The target is a DUF493 domain-containing protein from Calditrichota.

Target sequence: MYKPEKIMIRLNNFMPNIEYPLQWKYSIIGRSLERIDKAVREVVDREYTLQFSHISSRGTYQSFILLVEVESEEMRESIFYDLKKHRDILHVL

Starting nanobody, numbered sequentially rather than by an antibody scheme: QVQLVETGGGLVQAGGSLRLSCAASGNIFRILFNGWYRQAPGKQRELVAAIDDSGNPQYADSVQGRFTISRDNAKNAVYLQMNSLTPEDTAVYFCNALIRLRSGRRPQSVYWGQGTQVTVSS

All structures and effects on binding here came from computational prediction, and none was measured.

The first trial, Q108T in CDR3, seemed to diminish predicted affinity. The binder's Q108 had rested against target T49, and with the shorter, branched threonine the model could not place the nanobody reliably. That left no contacts to explain the loss, and the starting design remained the template, the best design so far.

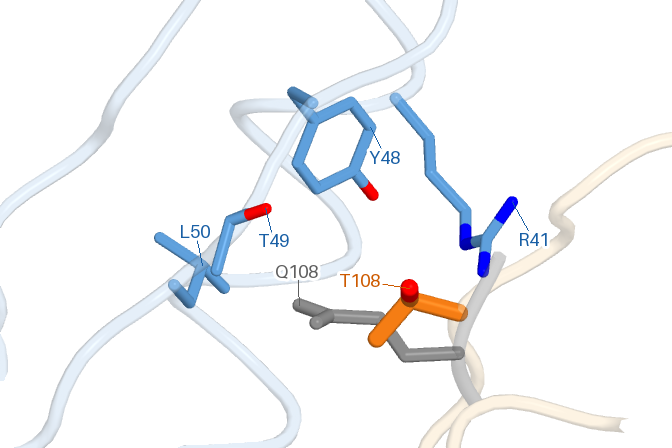
Q108T beside target R41, Y48, T49 and L50, with the old side chain gray, the new one orange and target residues blue. Each close-up shows one of several predicted models, with close polar atoms joined by dashes; the discussion ignores those that don't recur across predictions.

The model said that A50F with P107V weakened the interface. In the template, A50 in CDR2 lay against target F52, and P107 in CDR3 against target E47. The variant had no dependable binding mode. A phenyl ring may have been too much for a space that held a methyl group, but losing the rigid proline could also have mattered.

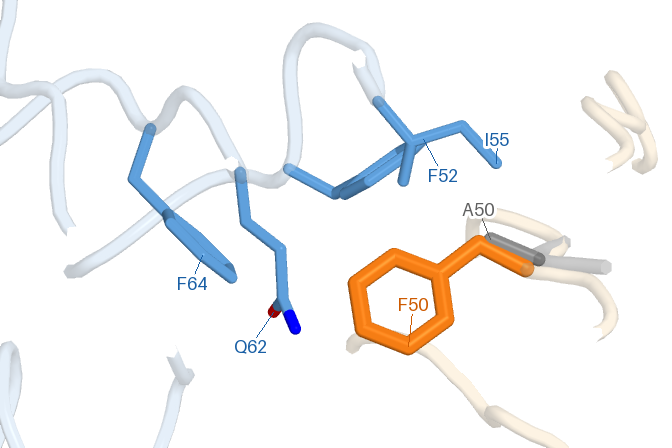
A50F near target F52, I55, Q62 and F64.

When A50L was applied alone, predicted binding went down. The alanine's contact with target F52 gave way to an uncertain complex. Leucine is also hydrophobic, so the likely problem was size, which would fit the phenylalanine result too.

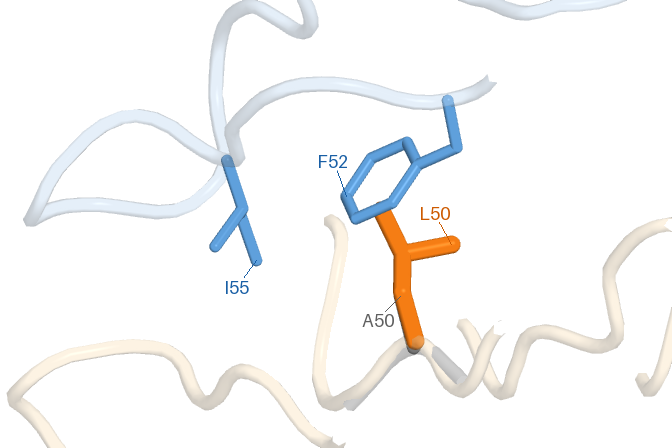
A50L overlaid on the template's pose, with target F52 and I55.

With N96T in place at the base of CDR3, predicted binding was far stronger than for the template. Both asparagine and threonine only grazed target L33, so direct contact did not explain the gain. Further along the loop, the binder's Q108 picked up a hydrogen bond to the backbone of target L50. Threonine favors extended strand geometry and may have helped position CDR3. This variant became the template.

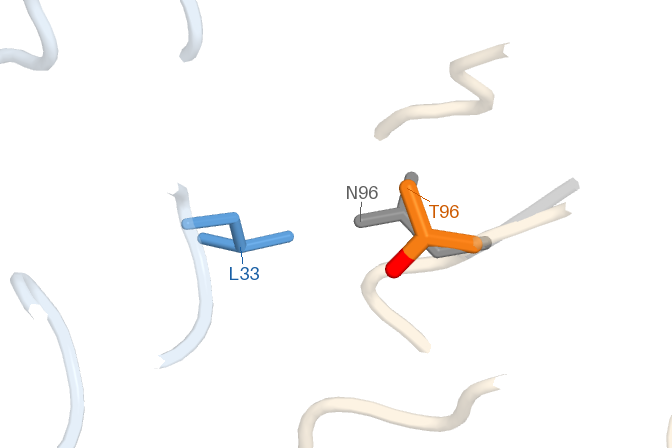
N96T next to target L33.

As for Q108Y with S109W, the nanobody ended up binding far worse in the prediction. Its Q108 had touched target T49 and hydrogen-bonded to the L50 backbone, while its own backbone bonded to target R41, which binder S109 only brushed. No reliable pose emerged with the aromatics, perhaps because their bulk disturbed the loop's fit along the target strand.

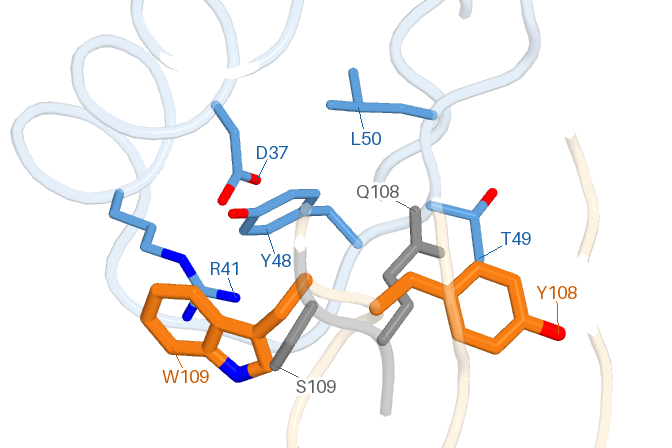
Q108Y and S109W overlaid on the template's pose, with target D37, R41, Y48, T49 and L50.

Together, D52I, T96N and S109D seemed to diminish predicted affinity sharply. The binder's D52 had leaned on target F52, while T96 and S109 lightly touched target L33 and R41, respectively. The new contacts were too uncertain to read. Undoing the helpful threonine was a plausible cause, though the other mutations could have contributed.

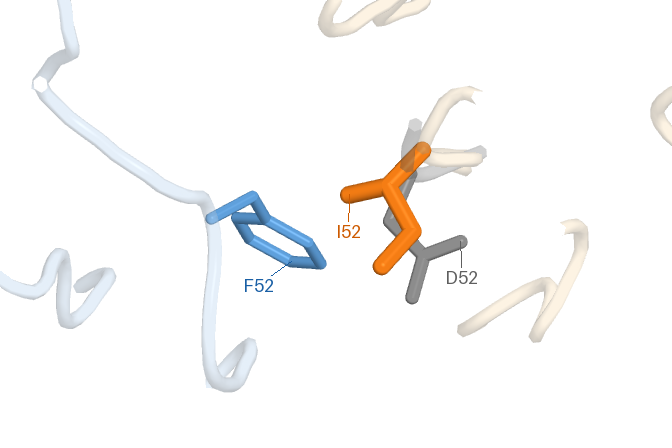
D52I overlaid on the template's pose, with target F52.

According to the model, D52T with L98I strengthened the interface. T52 in CDR2 kept the contact with target F52 while removing a charge beside that ring, and residue 98 in CDR3 shifted from target L50 to L33. Elsewhere, binder R45 gained a salt bridge to target E34, binder L47 reached target F52, and binder P107 reached target T49. In exchange, the binder's R106 and Q108 lost their hold on target R41, and its W112 lost a hydrogen bond to target E34. A better match to the hydrophobic surface may explain the gain, but neither mutation was tested alone. Both joined the template.

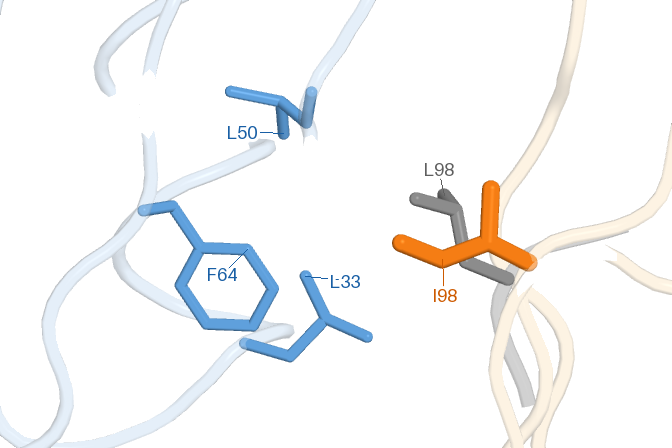
L98I among target L33, L50 and F64.

When N56S and P107R were applied, computed binding stayed about flat. Position 56 in CDR2 made no lasting contact with either side chain. The binder's P107 had lain against target E47 and T49, whereas arginine only skimmed E47, forming no salt bridge despite the opposite charges. The template was kept.

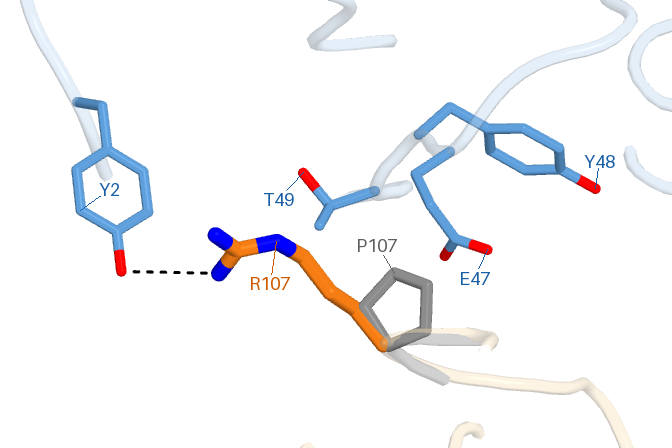
P107R with target Y2, E47, Y48 and T49.

With R106L, S109N and V110A in CDR3, predicted binding was far weaker than for the template. R106 and S109 had been marginal, just reaching target Y48 and R41, but V110 had sat against target L33 and D37. The variant could not be placed with confidence. Trimming the valine probably removed useful packing, although this trial did not isolate it.

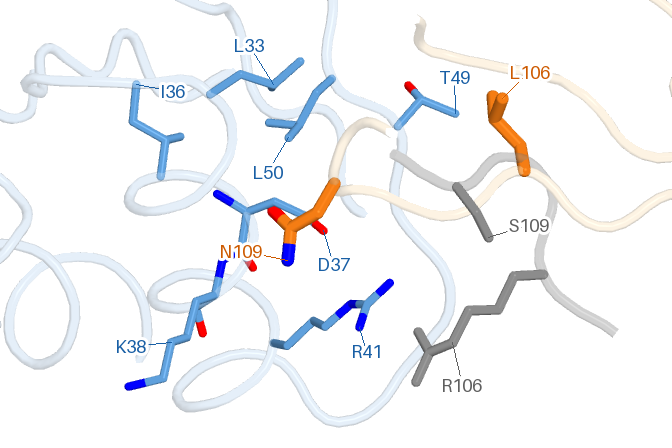
R106L and S109N overlaid on the template's pose, near target L33, D37, R41, T49 and L50.

As for I98K with R106S, the modelled binder ended up much worse, with no settled pose. Its I98 had covered target L33, so lysine would have brought a charge to a greasy patch where shedding water is costly. That seemed a likelier cause than losing the faint contact between binder R106 and target Y48.

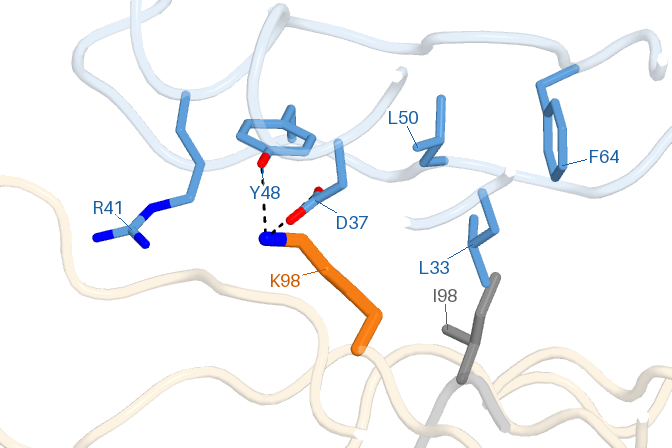
I98K with target L33, D37, R41, Y48, L50 and F64.

F33Y with P107N appeared to cut predicted affinity heavily. F33 in CDR1 had contacted target L33 and F52, and tyrosine kept both and added F64. However, binder N107 scarcely reached target E47, where proline had rested on E47 and T49, and binder L47 came away from target F52. A hydroxyl in a nonpolar patch or a looser CDR3 could each have outweighed the added contact.

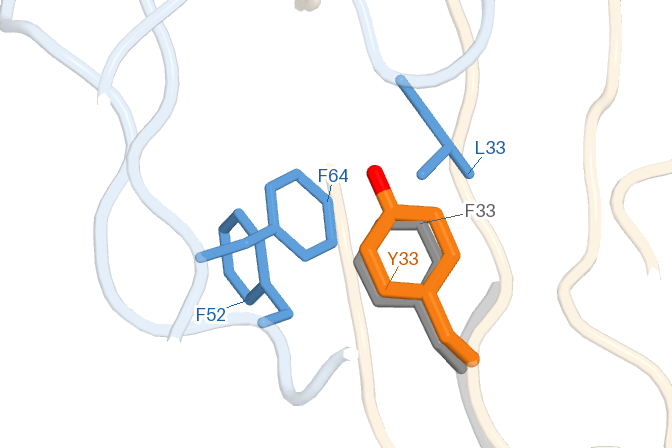
F33Y against target L33, F52 and F64.

The model said that Y59W, T96I and Q108I greatly weakened the interface. Position 59 in CDR2 only grazed target I55 before and after, and I96 actually sat more firmly on target L33 than threonine had. I108 still touched target T49, but its nonpolar side chain could not hydrogen-bond to the L50 backbone, and binder P107 lost its packing against target E47 and T49. This suggested that the bond helped hold the loop down.

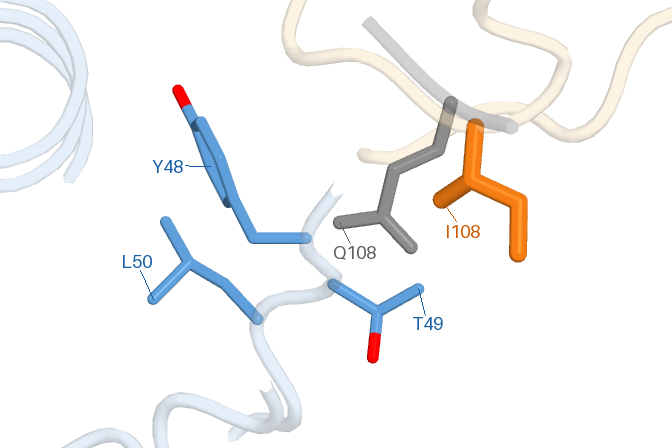
Q108I alongside target Y48, T49 and L50.

When F33W, I98M and V110P were applied, expected binding fell steeply. All three original side chains had met target L33, with binder F33 also on target F52 and binder V110 on target D37. No trustworthy complex remained. A larger ring, a more flexible chain and a proline lacking the backbone NH could each have upset this cluster.

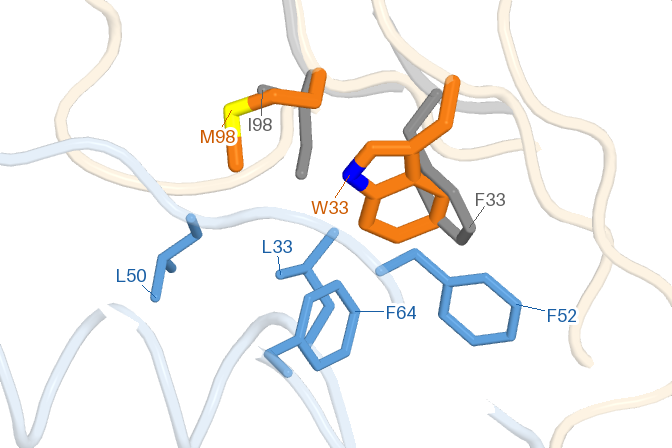
F33W and I98M overlaid on the template's pose, with target L33, L50, F52 and F64.

With T96E, I98P and P107K in place, modelled binding was far weaker than for the template, and the pose was unresolved. The binder's T96 had brushed target L33, its I98 had pressed on that leucine, and its P107 had met target E47 and T49. A charge and a proline near the base of CDR3 may have distorted the loop, whatever lysine offered near the target's glutamate.

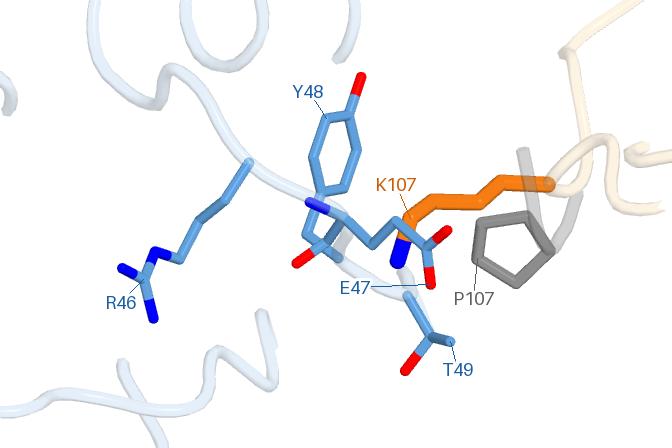
P107K overlaid on the template's pose, with target R46, E47, Y48 and T49.

As for F33K with A50L, the nanobody was predicted to bind far worse. Both original residues had touched target F52, and binder F33 also covered target L33. The model found no convincing arrangement for the variant. A50L had already hurt alone, and trading an aromatic ring for a charge plausibly added to the damage.

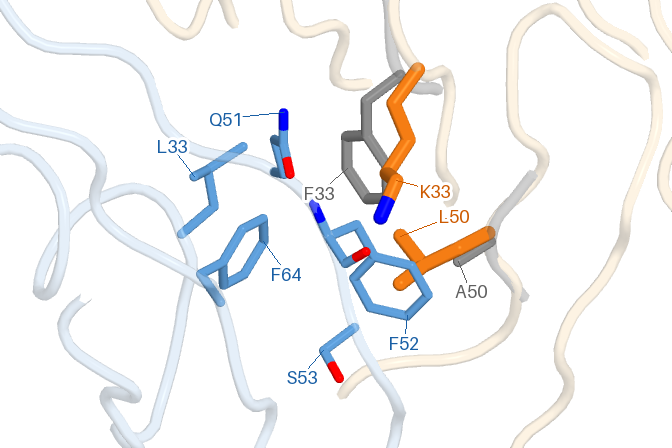
F33K and A50L overlaid on the template's pose, with target L33, Q51, F52, S53 and F64.

I98V with S109Q seemed to lower predicted affinity by a wide margin. The binder's I98 had rested on target L33 and its S109 had just reached target R41, but the variant's contacts could not be assigned. Valine may have been too short for the patch, or glutamine may have fitted the loop poorly.

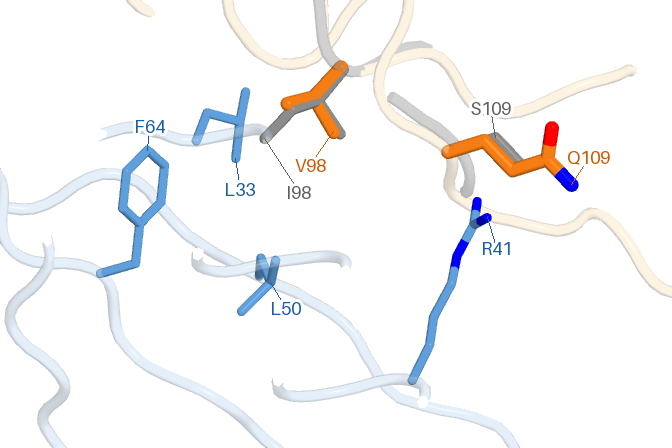
I98V and S109Q overlaid on the template's pose, with target L33, R41, L50 and F64.

By the model's account, S54D, P107R and Q108T strengthened the interface. Position 54 in CDR2 had no stable contact either way. Binder R107 lay against target E47, gave up the proline's contact with T49, and came close to the like-charged R41. Binder T108 kept the glutamine's contact with target T49 and its hydrogen bond to the L50 backbone, and added a backbone-to-backbone bond with Y48. The binder's Y37 also gained packing against target L33, and its I98 against target L50 and F64.

Closer strand pairing was a plausible explanation. Still, Q108T alone had hurt the starting design, and P107R with N56S had been neutral, so any benefit from either apparently depended on the surrounding sequence. All three mutations entered the template.

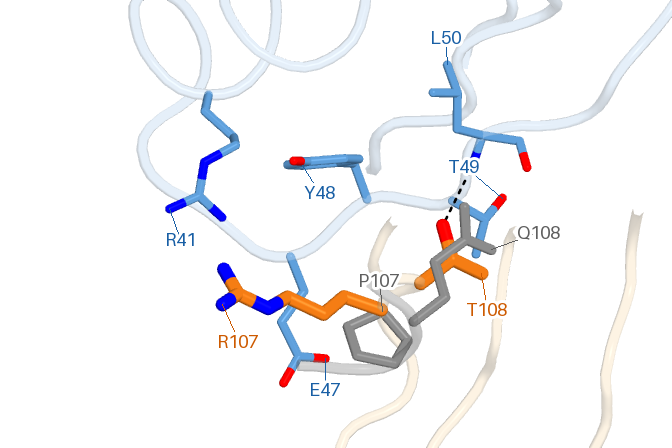
Q108T and P107R with target R41, E47, Y48, T49 and L50.

When V110Y was applied, predicted binding dropped a long way. Tyrosine retained the valine's contacts with target L33 and D37 and reached E34, and the backbone of binder R107 gained a hydrogen bond to target E47. But binder T108 lost its backbone bond with target Y48 and its packing on T49, while binder Y37 slipped off target L33. The larger ring probably pushed its neighbors out of position.

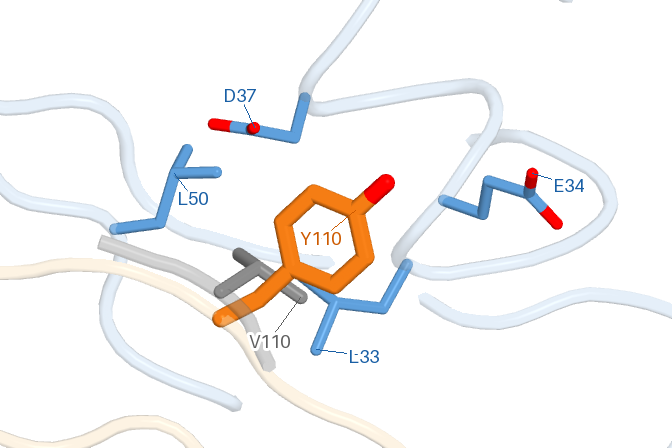
V110Y against target L33, E34, D37 and L50.

The best design overall carried D52T, S54D, N96T, L98I, P107R and Q108T. It was predicted to bind far better than the start, with a confidently modelled interface.

Final sequence: QVQLVETGGGLVQAGGSLRLSCAASGNIFRILFNGWYRQAPGKQRELVAAITDDGNPQYADSVQGRFTISRDNAKNAVYLQMNSLTPEDTAVYFCTAIIRLRSGRRRTSVYWGQGTQVTVSS

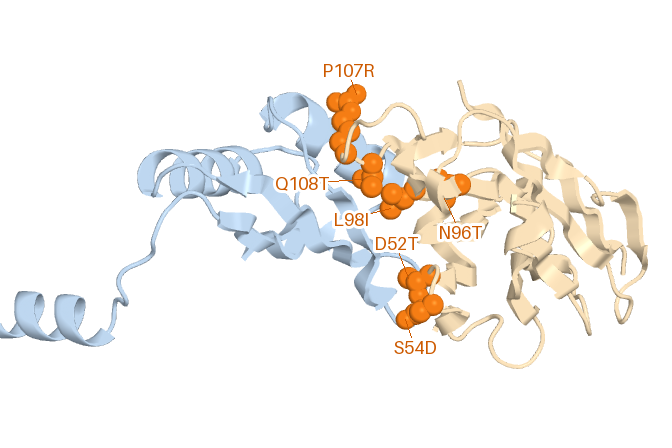
The final complex, with the target pale blue, the binder pale orange and side chains that differ from the start as orange spheres.

The predictions favored a closely fitted, mostly nonpolar surface over target L33, L50, F52 and F64. On the binder, that meant an aromatic F33, a small A50, an uncharged T52, and branched aliphatic side chains at I98 and V110. Threonine at binder position 96 gave a large gain by itself despite hardly touching the target. At binder position 108, they favored a side chain able to hydrogen-bond to the backbone of target L50, with threonine succeeding only in the later combination.

Binder residues that were never varied carried the rest of the modelled interface. Y37 hydrogen-bonded to target Q62, Q44 to target R31, Q58 to the backbone of target S53 and I55, and D61 through its backbone to target S57. R45 paired with target E34, L47 covered target F52, I55 and Q62, and W112 lay on target L33 and E34.

The clearest things to avoid were extra bulk at binder positions 50 and 110. Less directly, the combined mutations argued against charges at 33, 96 or 98, proline at 98 or 110, shrinking 98 or 110, and aromatic or purely hydrophobic replacements at 108. An added local contact did not improve predicted binding when CDR3 lost its packing along the target strand.